Designing a minibinder for a thioredoxin-dependent peroxiredoxin

The surface covered by the binder brings together the start of a helix, a pair of strands bearing aromatic side chains, and several lysine-rich loops. It belongs to a thioredoxin-dependent peroxiredoxin from Bacteroidota, one of a family of enzymes that reduce peroxides. All structures and outcomes here are computational predictions, with no laboratory measurements behind them.

Target sequence: MKINETVTKFCVKDQNGNEINSENLMGKKWVLYFYPKDMTPGCTQQACNIRDNYSLLKKHGIEIFGVSMDTAEKHQKFIEKYTLPFPLIVDTDKKLIDLFVTWGEKSFLGKVFNGILRKTFLINEENKIHYIIEKPKVKDHVQEILTHFGINS

Starting binder: QSEAEIILEEFEKMDFENMSAEELEIVIEEYTARIEEIKDSVSDEEDELLNLLYDILDEIYALKEAQ

The binder has 67 residues and meets the target mainly through its third helix. Each variant is made from, and compared with, the working design, meaning the highest-ranked sequence so far. Mutations always refer to the binder.

Problem: What does Leu63Met, late in the third helix, do to the starting design?

Solution: The variant ranks higher and becomes the working design. Leu63 only grazes target Lys111, whereas methionine rests against target Phe108. Binder Phe16 and Ile60 also reach that ring, although binder Lys39 loses a backbone hydrogen bond with target Lys139 and binder Asp58 loses its packing against target Gly42. The flexible methionine probably helps a nonpolar cluster form around Phe108.

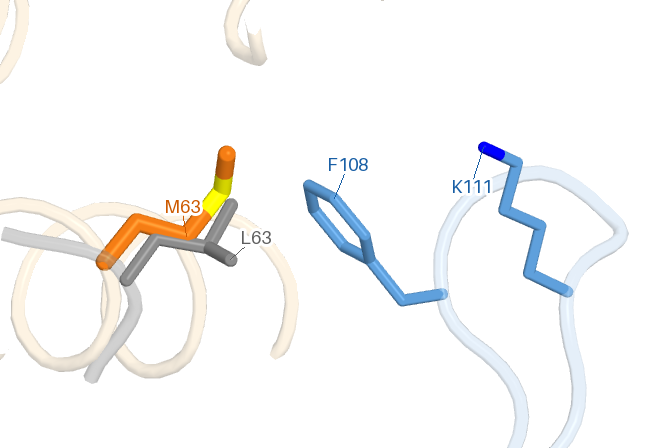
Leu63Met near target Phe108 and Lys111, with the old side chain in gray, the new one in orange and target residues in blue. The close-ups each come from a single predicted structure, whose polar contacts are dashed; the text counts only contacts that most of the models share.

Problem: How does Leu57Met, midway along the same helix, fare?

Solution: It ranks lower. Either side chain lies against target Pro41, but binder Phe16, Ile60 and Met63 now leave target Phe108, while binder Leu52 moves onto it. Branched leucine may seat the helix better against the proline.

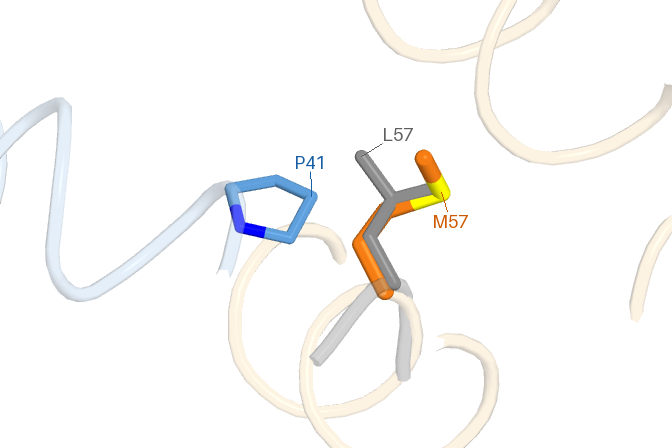
Leu57Met beside target Pro41.

Problem: What follows from Glu12Ile + Glu48Tyr + Glu59Leu, spread over the first and third helices?

Solution: The ranking falls steeply. Ile12 settles against target Leu109, which Glu12 only brushes, and position 48 has no lasting contact either way. Leu59 keeps the glutamate's contacts with target Phe108 and Phe113, but binder Phe16, Ile60 and Met63 lose Phe108. With three charges removed together, no single mutation can be blamed.

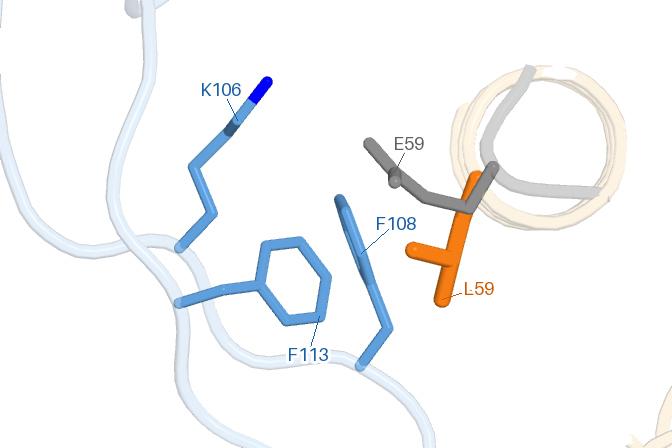
Glu59Leu with target Lys106, Phe108 and Phe113.

Problem: What is the effect of Lys39Ile in the second helix?

Solution: This variant ranks far lower. Binder Lys39 lies along target Gln45 and hydrogen-bonds to it, while the shorter, nonpolar isoleucine makes no sustained contact. Nearby, the salt bridge to target Lys139 passes from binder Asp47 to Asp44, and binder Phe16 and Ile56 lose target Phe108. The lysine's reach and polar tip seem to anchor this side of the interface.

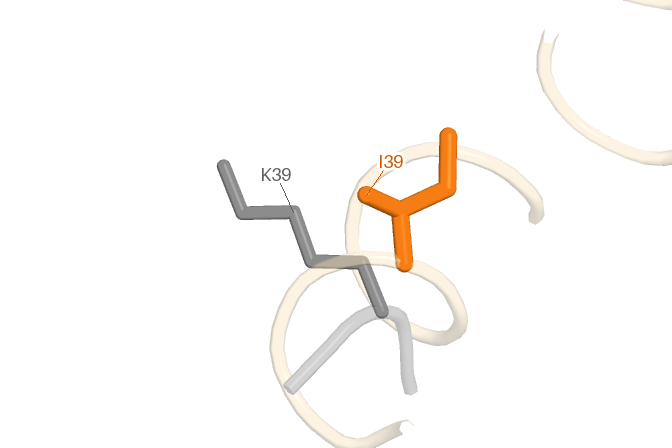
Lys39Ile, with the old binder laid onto the new pose and no target residue near enough to draw.

Problem: How does the design respond to Glu48Asp, early in the third helix?

Solution: It ranks about the same, and the mutation is not kept. Glu48 has no regular partner, and aspartate only skims target Lys135. Shortening an acid at the edge of the interface apparently matters little.

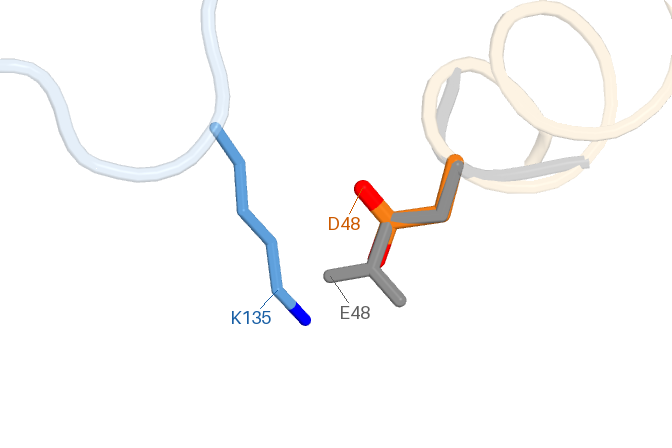
Glu48Asp and target Lys135.

Problem: Where does Glu59Val, in the third helix, leave the design?

Solution: It ranks below the working design. Valine still meets target Phe108 and Phe113, but binder Phe16, Ile60 and Met63 come away from Phe108. Glutamate may suit this spot because its carbon chain can lie against the rings while its charge stays near target Lys106.

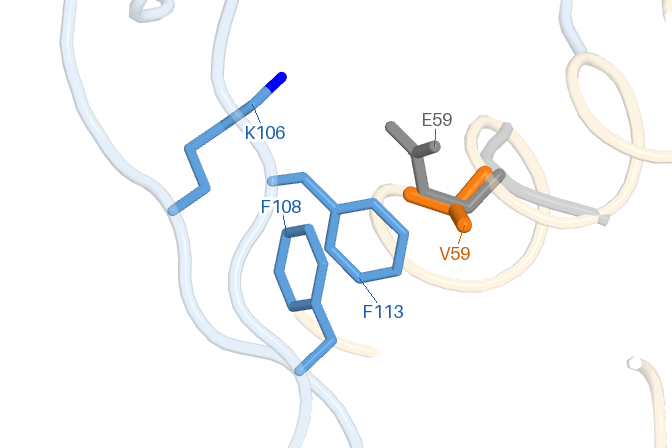
Glu59Val among target Lys106, Phe108 and Phe113.

Problem: What happens with Asp47Glu + Glu59Ile, both in the third helix?

Solution: The pair ranks lower. Asp47 forms salt bridges with target Lys137 and Lys139, while Glu47 keeps only the one to Lys139 and sits near the like-charged target Asp140. Ile59 retains both phenylalanine contacts, but binder Ile56 loses target Leu109 and binder Ile60 loses target Phe108. Either mutation could contribute to the drop.

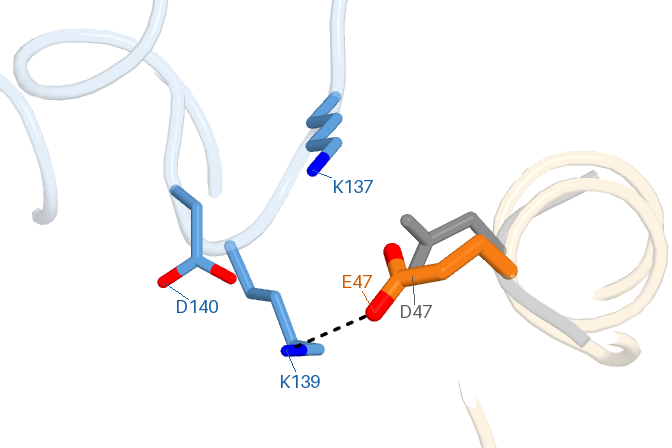
Asp47Glu with target Lys137, Lys139 and Asp140.

Problem: How does Lys39Ile + Ile56Trp, spanning the second and third helices, compare?

Solution: It ranks lower. The hydrogen bond to target Gln45 disappears again. Ile56 contacts target Phe108 and Leu109, whereas tryptophan contacts only Phe108. The drop is smaller than for Lys39Ile alone, so the large ring may compensate in part, though the contacts do not show how.

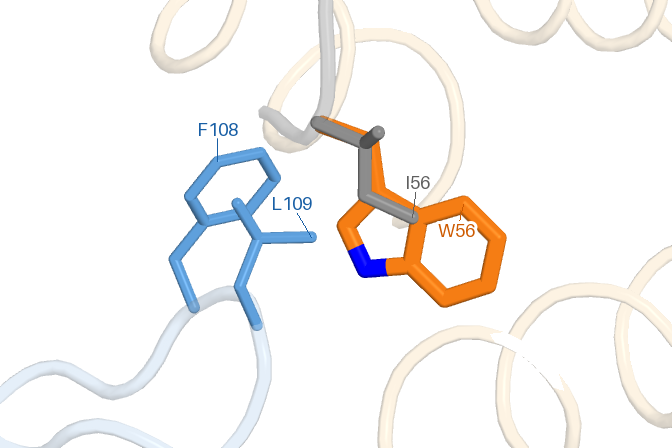
Ile56Trp next to target Phe108 and Leu109.

Problem: What does Glu59Ile do by itself?

Solution: The result is a lower rank. Isoleucine keeps target Phe108 and Phe113, yet binder Ile60 and Met63 lose Phe108 and binder Ile56 loses target Leu109. As with valine, a branched nonpolar side chain seems to unsettle its neighbors. This mutation is enough to lower the rank without Asp47Glu.

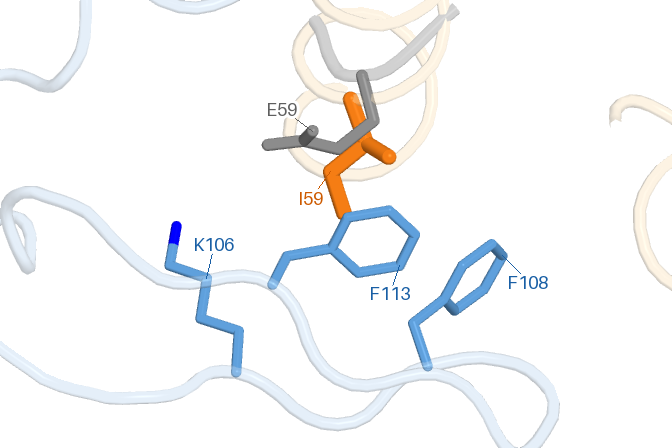
Glu59Ile with target Lys106, Phe108 and Phe113.

Problem: Does Lys13Ser, in the first helix, change the ranking?

Solution: The ranking is essentially unchanged, so Lys13 stays. Neither lysine nor serine holds a contact with the target, which probably explains the tolerance.

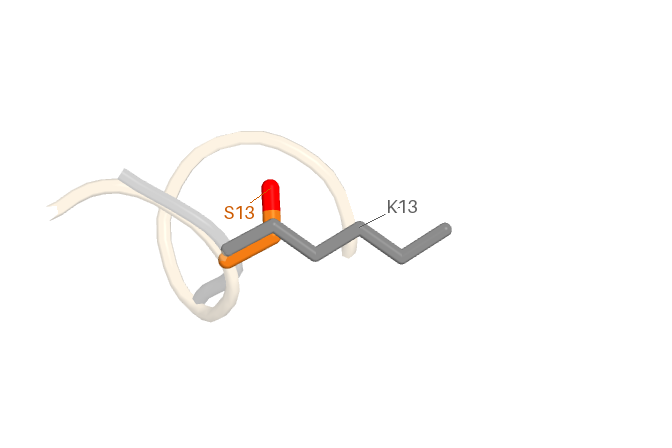
Lys13Ser, with no target residue within drawing range.

Problem: What comes of Leu8Tyr + Asp47Glu + Glu59Ile, in the first and third helices?

Solution: This combination ranks far lower. Beforehand, Leu8 has no stable contact, Asp47 pairs with target Lys137 and Lys139, and Glu59 lies against target Phe108 and Phe113. Afterward, the binder cannot be placed reliably, so the new contacts cannot explain the result. Adding Tyr8 deepens the drop seen with the other two mutations, at least in this background.

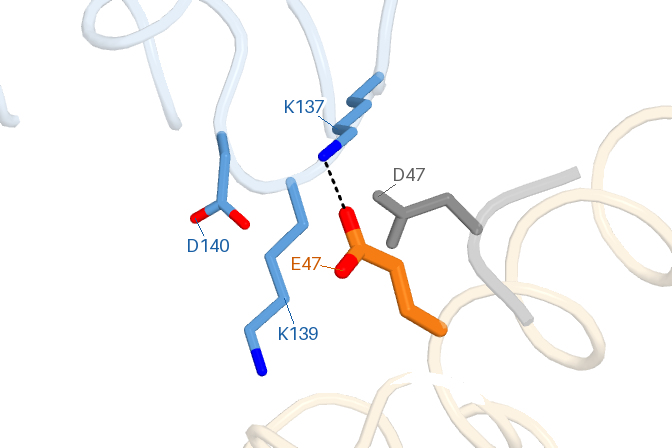
Asp47Glu shown with target Lys137, Lys139 and Asp140.

Problem: How does Tyr61Val, late in the third helix, perform?

Solution: Valine ranks lower. The tyrosine spans target Met39, Thr40 and Pro41, while valine reaches only Thr40. Binder Thr32 picks up Pro41, but binder Phe16, Ile60 and Met63 lose target Phe108. A broad ring appears to cover this stretch better than a small branched side chain.

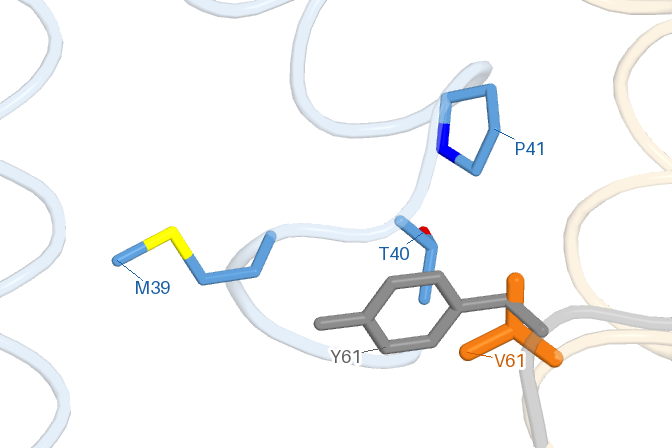
Tyr61Val against target Met39, Thr40 and Pro41.

Problem: What is the outcome of Leu8Tyr + Ala62Met, in the first and third helices?

Solution: The variant ranks higher, and both mutations enter the working design. Neither original residue has a persistent contact. Now Tyr8 leans on target Leu109 and Met62 lies along target Lys37, while binder Glu59 gains a salt bridge to target Lys106. The larger side chains plausibly widen the interface, though their shares cannot be separated. Given its earlier showing, the effect of Tyr8 seems to depend on the accompanying mutations.

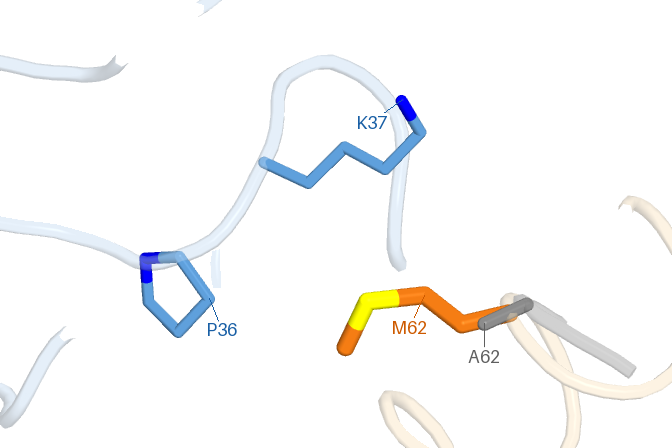
Ala62Met beside target Pro36 and Lys37.

Problem: What results from Phe16Lys + Asn51Thr, in the loop after the first helix and in the third helix?

Solution: Together they rank lower. Phe16 nestles against target Phe108 and Leu109, but lysine only brushes Leu109, and binder Ile60 and Met63 also lose Phe108. Asn51 hydrogen-bonds to the backbone of target Pro136 and Val138, a loop that the shorter threonine scarcely reaches. Either the lost nonpolar packing or the lost hydrogen bonding could explain the decline.

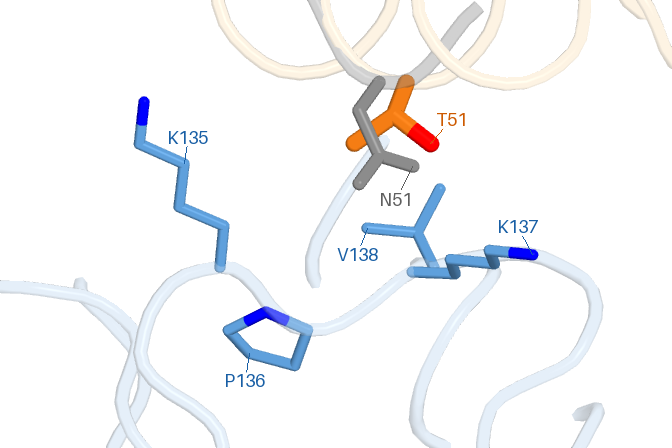
Asn51Thr facing target Lys135, Pro136, Lys137 and Val138.

Problem: How does Phe16Tyr, in that same binder loop, compare?

Solution: It ranks level with the working design, which keeps Phe16. Both rings contact target Phe108 and Leu109, suggesting that the ring does the work and the hydroxyl adds little.

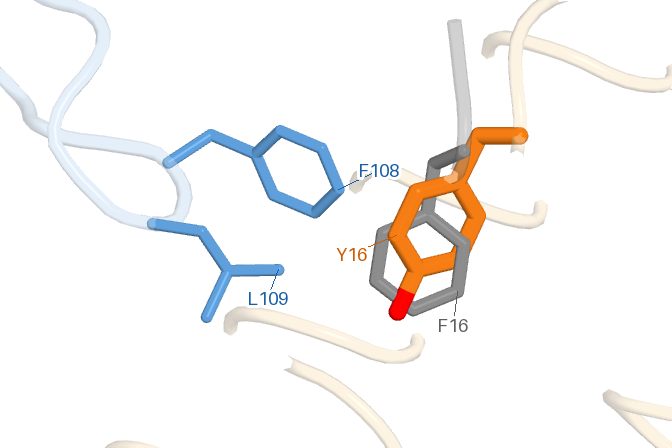
Phe16Tyr with target Phe108 and Leu109.

Problem: What does Ile35Val + Asp47Glu + Asn51Gln, across the second and third helices, do?

Solution: It ranks higher, and all three mutations are carried forward. Position 35 stays clear of the target. Glu47 gives up target Lys137 but keeps the salt bridge to target Lys139, still near target Asp140. Gln51 loses asparagine's hydrogen bond to the backbone of target Pro136, keeps the one to Val138, and lies against Lys137 and Val138. Elsewhere, binder Thr32, Lys39 and Met62 gain contacts with target Pro41, Lys139 and Pro36, respectively. The longer amide may fit the loop more closely, but no variant isolates it.

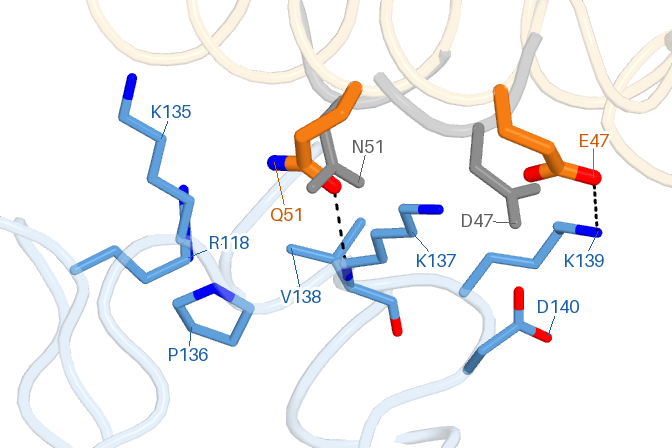
Asn51Gln and Asp47Glu with target Arg118 and the loop from Lys135 to Asp140.

This variant is the best overall. It carries Leu8Tyr + Ile35Val + Asp47Glu + Asn51Gln + Ala62Met + Leu63Met, ranks far higher than the start, and has a confidently predicted interface.

Final binder: QSEAEIIYEEFEKMDFENMSAEELEIVIEEYTARVEEIKDSVSDEEEELLQLLYDILDEIYMMKEAQ

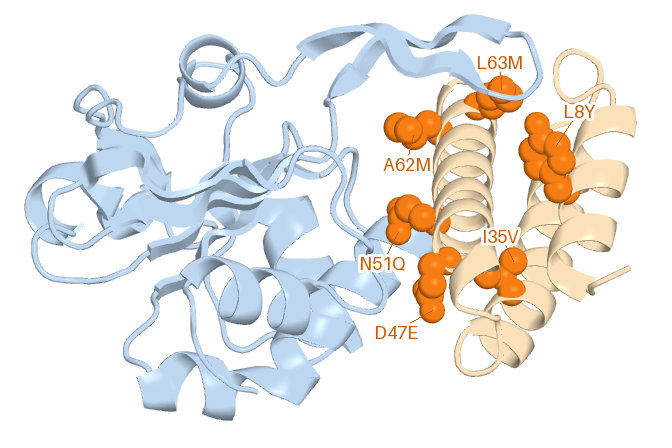
The whole final complex, with the target in pale blue, the binder in pale orange and side chains that differ from the start as orange spheres.

Around target Met39 to Gln45, the predictions favor a broad ring at binder position 61, leucine at 57 and a long, polar lysine at 39. Binder Tyr54, Asp55 and Asp58 are never varied, but in the final model the tyrosine covers target Gly42, Gln45 and Val138, both aspartates pair with target Arg118, and Asp58 hydrogen-bonds to target Thr40 and Gly42. Along target Pro136 to Lys139, the favored designs offer an amide at 51 for backbone hydrogen bonding and an acid at 47.

Around target Phe108 and Leu109, the predictions favor nonpolar cover, with an aromatic residue at binder position 16, isoleucine at 56 and glutamate beside them at 59. Methionine is favored at 63, although its Phe108 contact is not evident in the final model. Tyr8 and Met62 are favored as a pair, the methionine reaching target Pro36 and Lys37.

The predictions argue against branched nonpolar replacements for binder Lys39 or Glu59, methionine at 57, a small side chain at 61, and lysine at 16 combined with threonine at 51. Above all, they favor judging a mutation together with its neighbors, since a side chain can keep its own contacts while those around it lose theirs.